A nanobody against glutaminyl-tRNA synthetase from Flavobacteriaceae

The surface this nanobody covers on its target, a Flavobacteriaceae glutaminyl-tRNA synthetase, is formed by a strand bearing a lysine and several hydrophobic side chains, together with loop residues that include an aspartate and a tyrosine. All structures and binding changes described here come from a computational model, and none has been observed experimentally.

Target sequence, possibly one domain of the enzyme: MKKTVLILGLLFSFIACKKNYTSYNNVQAEASCGQCMFDMDGSGCDLAVKIEEEYYFIEGTAIDDYGDAHADDGFCKAIKKVTISGKAANGKINVSSFKINEE

Starting nanobody: EVQLVESGGGVVQPGGSLRLSCVASRIDYSIGNAAWYRQTPGNQRDWLATIDSDGDTFYADSVKGRFTVSRDNAKNTVYLQMNSLRPEDTALYYCRDILDDYWGQGTLVTVSS

Predicted complex (target, then binder):
């Protein structure tokens, strides 16, 4: 007697592997050079943010939009507190607001 | 769609002062984090100063102590006060909204004796 064959149904919901993004709205975070100050992967000195225990490279603003990154108080030398909004996915955050909290 | 509009450029003698203004072309658009740049012929645009939406400021070393960026949120206007002007400050000056990446057309500043 041959073995029983099960018909495998194609369920769209089983195969859907959509990545969700996380939305942040005016959250307190730390920003700095990702590679240099947060030990994130890659070469160079790209602006990144630590939000709680998550790290993201920033899209929508550059490391030198707020001054010389290599100055003593620059993002390559210091970790700065920021208030940030944006959508985060795949290790990146696309910012919709960005403020450096100087005090 | 949205354009920034710079004004206040002109011809001034060395040691003089000028105040540049930057407004949005649409009344319903609020300027966010804003920056000033300048460009001379054949060169890249140079960053000069940034002011965030809360009024915190950042300056290039080349203009610290001479230039002051400020804003009036009630008028939705960003300013660049330029003092002690030198011939090397002659350039086309641009305003930018950083996060939305909107630019103005530029306003010409000429410092000449």
């Amino acid at each position: 007697m041959k073995k029983t064959v099960l018909i495998l149904g194609l369920l769209f919901s089983f195969i859907a592997c959509k990545k969700n993004y996380t939305s942040y709205n005016n959250v307190q975070a730390e920003a700095s050079c990702g590679q240099c100050m947060f030990d994130m992967d890659g070469s160079g000195c790209d602006l990144a943010v630590k939000i709680e225990e998550e790290y993201y490279f920033i899209e929508g603003t550059a490391i030198d939009d707020y001054g010389d990154a290599h100055a003593d108080d620059g993002f390559c030398k210091a970790i700065k507190k920021v208030t940030i909004s944006g959508k985060a996915a795949n290790g990146k955050i696309n910012v919709s607001s960005f403020k450096i909290n100087e005090e | 769609e949205v354009q920034l509009v710079e004004s206040g450029g002109g011809v001034v003698q060395p040691g003089g002062s000028l105040r540049l203004s930057c407004v949005a072309s649409r009344i319903d658009y609020s300027i966010g984090n804003a920056a000033w740049y300048r460009q001379t012929p054949g060169n890249q645009r140079d960053w000069l100063a940034t002011i965030d939406s809360d009024g915190d400021t950042f300056y290039a070393d080349s203009v610290k102590g001479r230039f002051t960026v400020s804003r009036d949120n009630a008028k939705n206007t960003v300013y660049l006060q330029m003092n002690s002007l030198r011939p090397e400050d002659t350039a086309l000056y641009y305003c930018r909204d950083i996060l939305d990446d909107y630019w103005g057309q530029g306003t010409l500043v000429t410092v000449s004796s």

Numbering runs sequentially along each chain, without an antibody scheme, and residues belong to the binder unless marked as the target's.

At the start, Asp52, Asp54 and Asp56 in CDR2 form salt bridges with target Lys99, while Arg96 in CDR3 pairs with target Asp65. Asn33, Trp47, Thr50, Phe58 and Ile98 gather around target Tyr66, and Leu99 rests against target Thr61, Ser97 and Phe98. Each variant is made from the best design so far, called the template, and compared with it.

1. Q: What do Asn33→Phe, Thr50→Val and Ile98→Val do together? A: They are predicted to weaken binding greatly. In the template, Asn33 in CDR1 hydrogen-bonds to target Tyr66 and the backbone of target Phe98, and Thr50 to the backbone of target Asp65. Nonpolar side chains cannot make such bonds, a plausible cost, although the variant has no reliable modelled position.

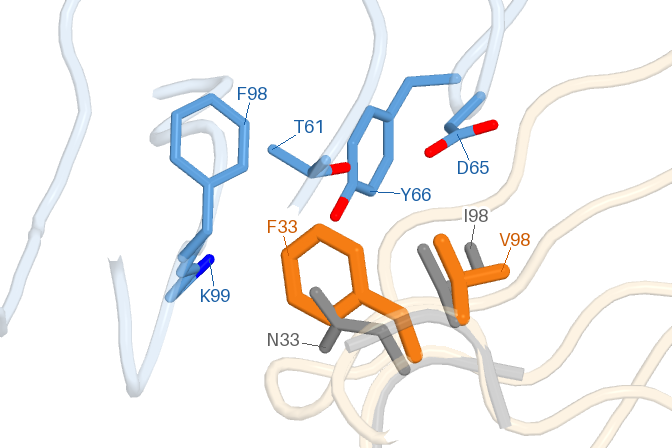
Ile98→Val and Asn33→Phe laid onto the template's pose near target Asp65, Tyr66 and Phe98, with old side chains gray, new ones orange and target residues blue. Here and below, any dashes link polar atoms that lie close in one sampled model; the text counts only contacts that most of the models share.

2. Q: How does a variant with Asp54→Gln, Asp56→Glu and Leu99→Met fare? A: It is far superior by the score and becomes the template. Gln54 gives up a salt bridge but still lies against target Lys99, while Glu56 keeps its bridge and sits near the like-charged target Glu102. Met99 retains leucine's contacts and also reaches target Val95, while Asn33 and Ile98 stop packing against target Tyr66. Longer hydrophobic reach or less crowding of negative charge may help, but no mutation can be credited alone.

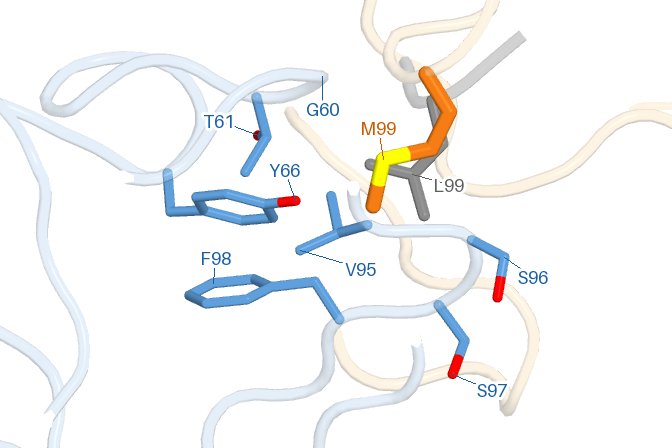
Leu99→Met beside target Thr61, Val95, Ser97 and Phe98.

3. Q: What follows from Asn33→Leu, Glu56→Phe and Phe58→Tyr? A: The predicted effect is strongly negative. No dependable complex emerges, so the reasons are inferred: leucine lacks the hydrogen-bonding amide of Asn33, phenylalanine cannot form a salt bridge with target Lys99, and tyrosine adds a hydroxyl to the ring that meets target Tyr66 and Ile100.

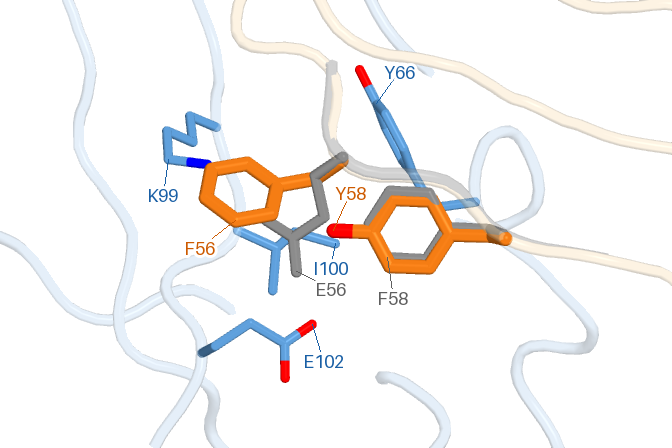
Phe58→Tyr and Glu56→Phe overlaid on the template's pose, with target Tyr66, Lys99, Ile100 and Glu102.

4. Q: What does Ile98→Leu do alone? A: It is predicted to weaken binding sharply. Ile98 sits against target Thr61 and Asp65, whereas the leucine variant cannot be placed with confidence. The two side chains are equal in size, which suggests that the position of the branch matters here.

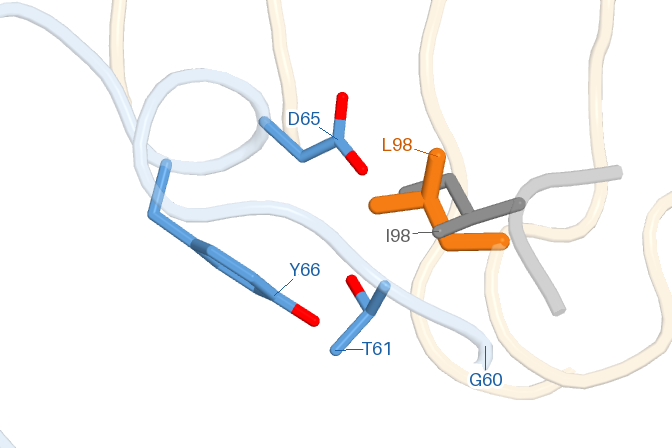
Ile98→Leu with target Gly60, Thr61, Asp65 and Tyr66.

5. Q: How does Asp52→Ser compare with the template? A: It is far inferior by the score. Serine is short and neutral, so it cannot reproduce the salt bridge from Asp52 to target Lys99. That loss may be why the model finds no convincing arrangement for the complex.

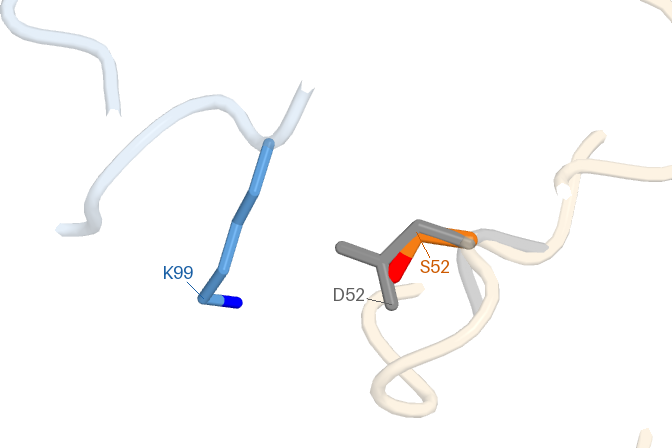
Asp52→Ser laid onto the template's pose beside target Lys99.

6. Q: What is the effect of Arg96→Lys? A: The predicted effect is negative and large. Lys96 keeps the salt bridge to target Asp65, packs against it and adds a hydrogen bond to the backbone of target Gly60. Tyr37 and Trp47 gain hydrogen bonds to target Asp65, and Ile98 again touches target Tyr66. These contacts do not explain the decline, but positive charge alone appears insufficient.

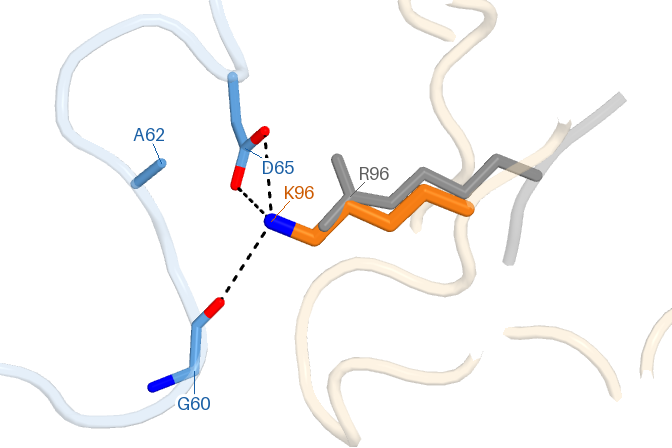
Arg96→Lys with target Gly60, Ala62 and Asp65.

7. Q: What happens with Asp52→Glu, Phe58→Glu and Arg96→His? A: Binding is predicted to weaken greatly. The new contacts are uncertain, but Glu58 puts a charge where an aromatic ring met target Tyr66 and Ile100. Histidine, shorter than arginine and mostly neutral, is probably a poor partner for target Asp65, and Glu52 may shift the charge facing target Lys99.

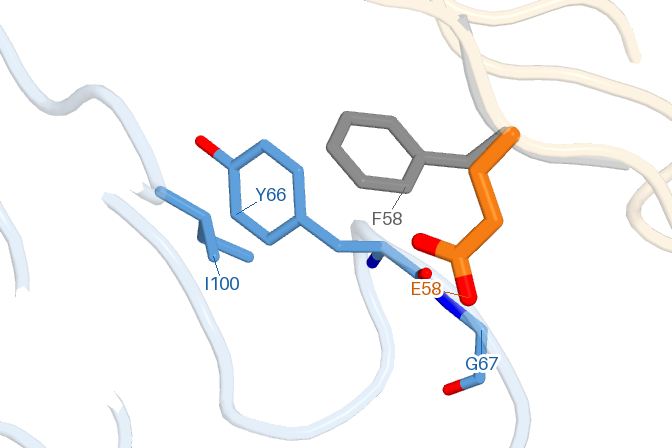
Phe58→Glu superimposed on the template's pose near target Tyr66, Gly67 and Ile100.

8. Q: Where do Glu56→Lys, Phe58→Trp and Arg96→His leave the design? A: This variant is inferior by the score. Trp58 keeps phenylalanine's contacts, touches target Gly67 and hydrogen-bonds to the backbone of target Tyr66. However, Lys56 only grazes target Ile100 and Asn101, His96 has no lasting partner, and Trp47 and Met99 lose some packing. The salt bridges from positions 52, 56 and 96 all disappear, which probably outweighs anything tryptophan adds.

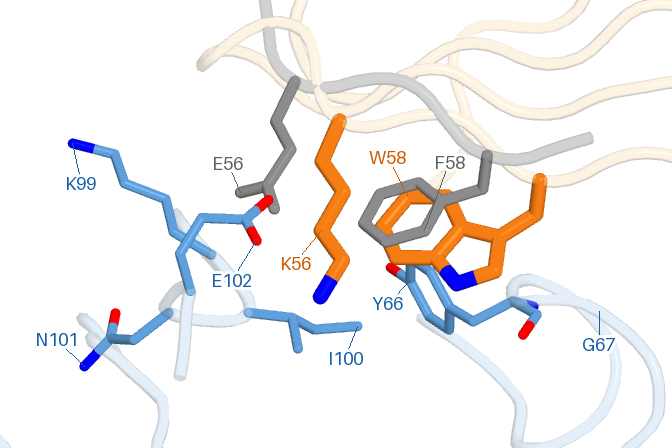
Phe58→Trp and Glu56→Lys among target Tyr66, Gly67, Lys99, Ile100 and Asn101.

9. Q: What comes of Thr50→Trp, Glu56→Gly and Ile98→Tyr? A: A large negative effect is predicted. Bulky rings replace compact side chains beside target Asp65 and may crowd that loop, while glycine removes a charged partner of target Lys99. With no trustworthy structure for the variant, these possibilities cannot be told apart.

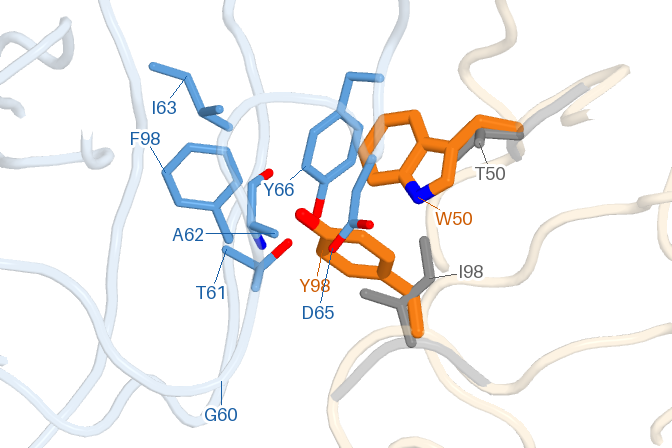
Ile98→Tyr and Thr50→Trp laid onto the template's pose near target Thr61, Asp65 and Tyr66.

10. Q: How does Phe58→Ile fare by itself? A: By the score it is far inferior. The phenylalanine ring lies against target Tyr66 and Ile100, and with isoleucine the binder's placement becomes uncertain. Both residues are hydrophobic, so the broad, flat shape of the ring seems to be what suits this patch.

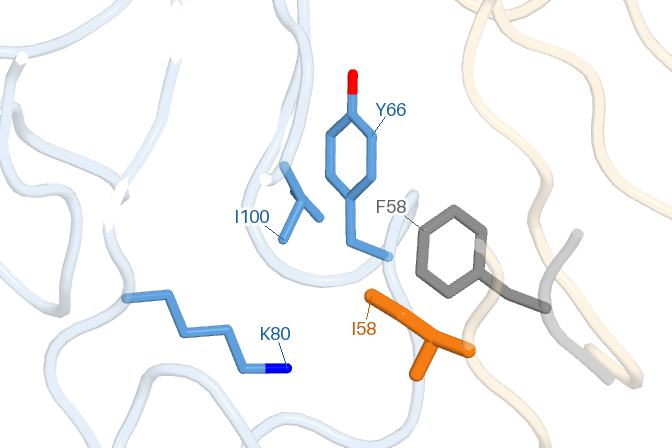
Phe58→Ile with target Tyr66, Lys80 and Ile100.

11. Q: What if Gln54→Val and Glu56→Asn accompany Phe58→Ile? A: The combination is predicted to weaken binding severely. It changes side chains that touch target Lys99, removing a charge, and yields no reliable binding geometry. Phe58→Ile was costly alone and could account for the result, leaving the role of the other mutations open.

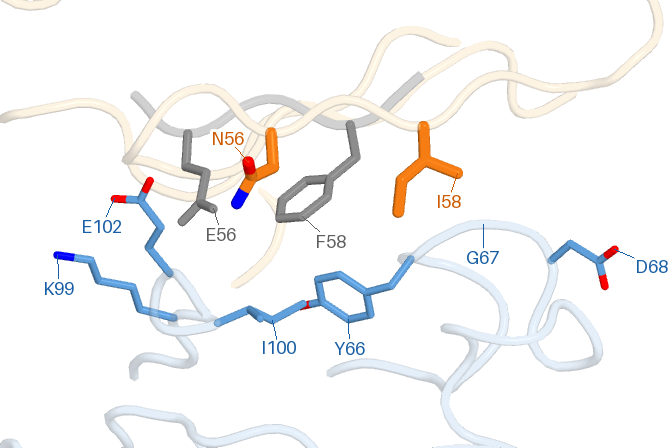
Phe58→Ile and Glu56→Asn near target Tyr66, Lys99, Ile100 and Glu102.

12. Q: What results from Asn33→Leu, Thr50→Phe and Ile98→Asn? A: The predicted effect is heavily negative. Residues that hydrogen-bonded to the target's backbone become hydrophobic, while the one packed against target Thr61 and Asp65 becomes polar. This reversal probably mismatches the surface, though the modelled complex is too uncertain to show how.

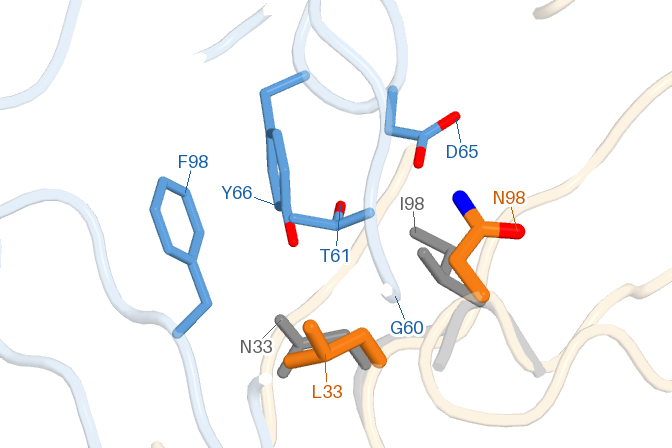
Ile98→Asn and Asn33→Leu overlaid on the template's pose, with target Thr61, Asp65, Tyr66 and Phe98.

13. Q: How do Thr50→Ser, Phe58→Leu and Ile98→Val perform? A: Together they are far inferior by the score. Each trims a side chain that touches target Asp65 or Tyr66, so the fit around that loop may loosen. The model offers no firm placement in which to check this.

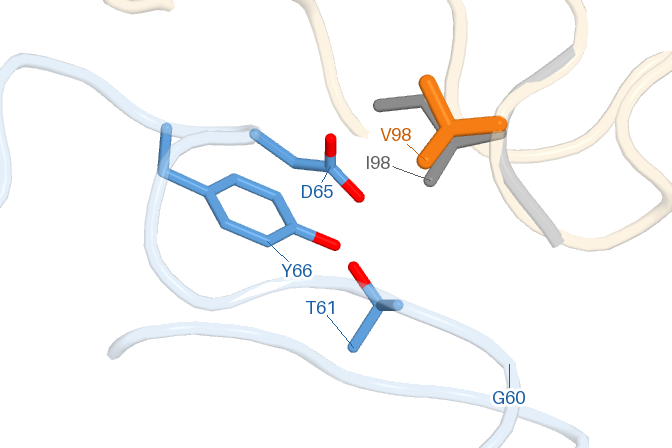
Ile98→Val laid onto the template's pose beside target Gly60, Thr61, Asp65 and Tyr66.

14. Q: What do Asp52→Gly, Glu56→Tyr and Ile98→Thr bring? A: They are predicted to weaken binding by a wide margin. Both acidic partners of target Lys99 are removed, and a smaller, polar residue replaces Ile98. Lost charge pairing is a likely contributor, but the variant's contacts remain unresolved.

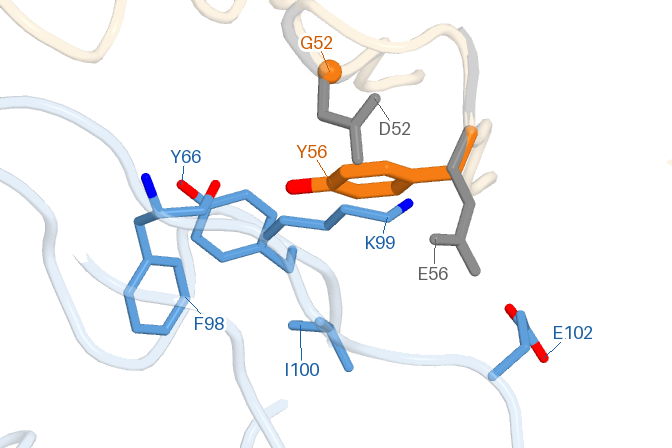
Glu56→Tyr and Asp52→Gly superimposed on the template's pose near target Lys99, Ile100 and Glu102.

15. Q: What does Asp52→Lys do? A: Its predicted effect is strongly negative. A positive side chain replaces the acid that paired with target Lys99, presumably turning attraction into repulsion, and the model cannot settle where the binder sits.

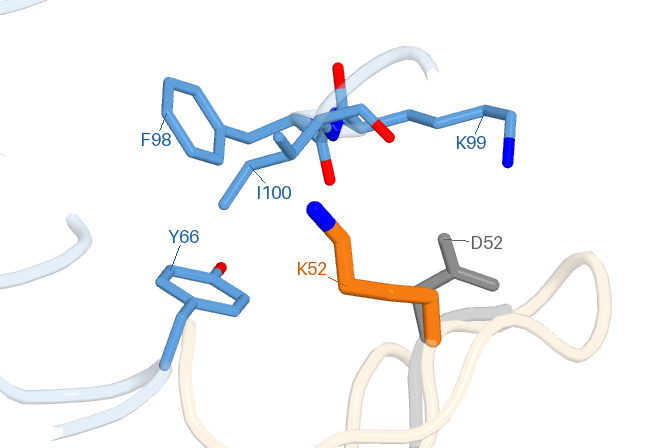
Asp52→Lys laid onto the template's pose, with target Tyr66, Phe98, Lys99 and Ile100.

16. Q: What does Glu56→Asp do? A: It is predicted to strengthen binding, and this variant becomes the template. The restored starting residue keeps the salt bridge to target Lys99 and remains near target Glu102, while Met99 loses its contact with target Thr61. The contacts do not explain the gain, though a shorter side chain may give up less freedom when it forms the bridge.

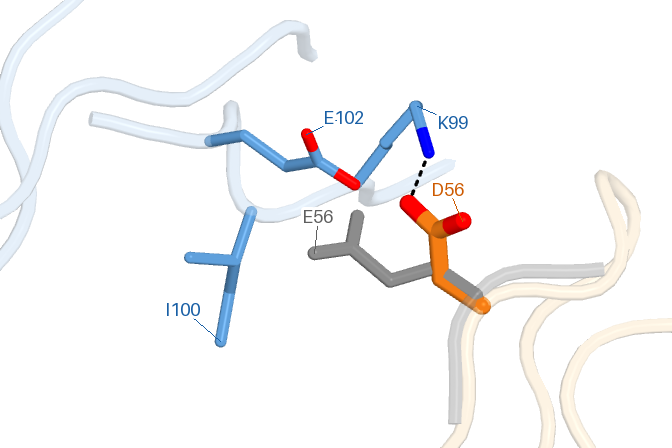
Glu56→Asp beside target Lys99, Ile100 and Glu102.

17. Q: How does Met99→Gly compare? A: It is far inferior by the score. Met99 lies along the target strand from Val95 to Phe98, and glycine has no side chain to cover that surface. Lost packing, perhaps with a more flexible CDR3, could explain why no well-defined complex is predicted.

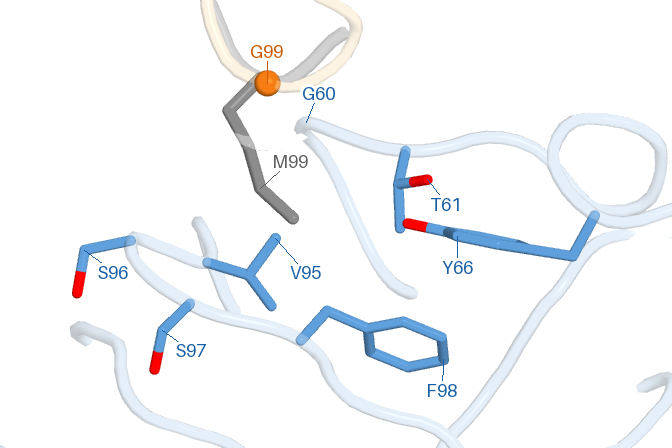
Met99→Gly overlaid on the template's pose near target Val95, Ser96, Ser97 and Phe98.

18. Q: What is the outcome of Asp52→Asn? A: Binding is predicted to weaken greatly, and the binder's position becomes doubtful. Asparagine nearly matches aspartate in shape but is neutral, which points to the charge facing target Lys99 as an important feature of this position.

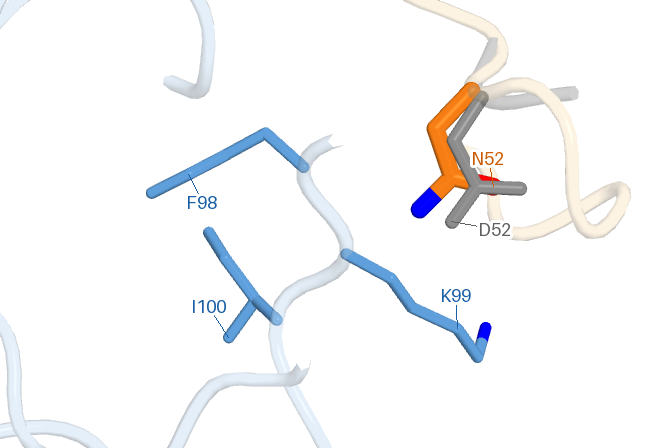
Asp52→Asn laid onto the template's pose beside target Phe98, Lys99 and Ile100.

19. Q: What follows from Asp52→Gln, Asp56→Glu and Met99→Val? A: The predicted effect is large and negative. Gln52 touches target Lys99 and Ile100, hydrogen-bonding to the latter's backbone, while Glu56 lies against the like-charged target Glu102. Neither keeps its salt bridge. Val99 reaches only target Val95 and Ser96, so lost charge pairing and reduced strand coverage may both contribute.

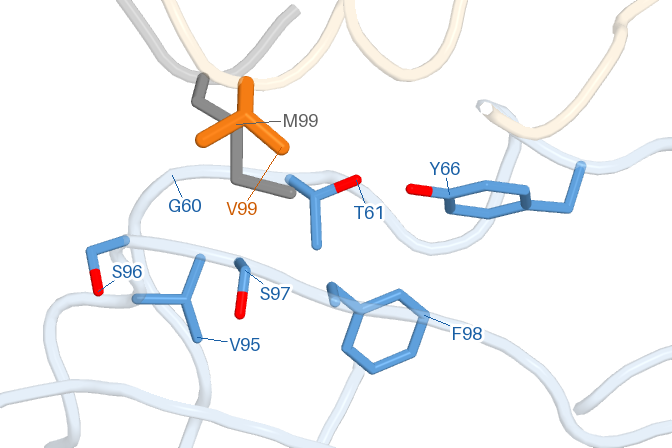
Met99→Val with target Val95, Ser96, Ser97 and Phe98.

The best design overall is variant 16, which differs from the start by Asp54→Gln and Leu99→Met. It is far superior to the starting nanobody by the score, and its interface is predicted with confidence.

Final sequence: EVQLVESGGGVVQPGGSLRLSCVASRIDYSIGNAAWYRQTPGNQRDWLATIDSQGDTFYADSVKGRFTVSRDNAKNTVYLQMNSLRPEDTALYYCRDIMDDYWGQGTLVTVSS

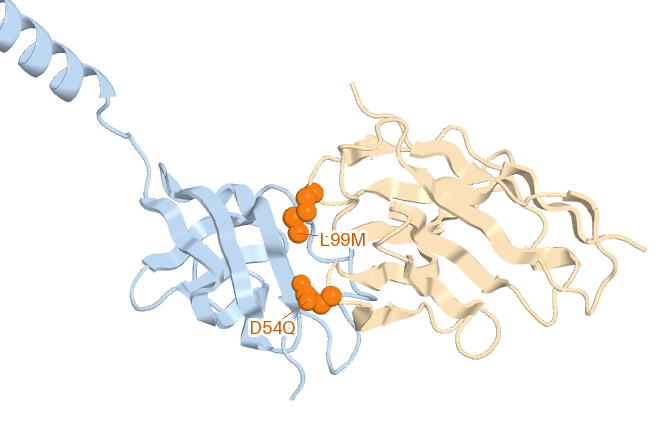
The whole final complex, with the target pale blue, the binder pale orange and the Asp54→Gln and Leu99→Met side chains as orange spheres.

Along the target strand, the predictions favor short acids at binder positions 52 and 56 to pair with target Lys99. They also favor neutral Gln54 together with a long, flexible Met99 covering target Val95 to Phe98, although those two gains were never separated.

Around target Asp65 and Tyr66, they favor Arg96 for the salt bridge, the small hydrogen-bonding residues Asn33 and Thr50, aromatic Phe58 and beta-branched Ile98. Support for Asn33 and Thr50 comes only from combined mutations, and framework Trp47, which rests against target Tyr66 and Gly67, was never varied.

The changes to avoid are neutralizing or reversing the charge at position 52, removing the ring at 58 and stripping the side chain from 99. Even seemingly conservative mutations, Arg96→Lys and Ile98→Leu, are strongly disfavored, so this surface appears to call for particular shapes as well as matching chemistry.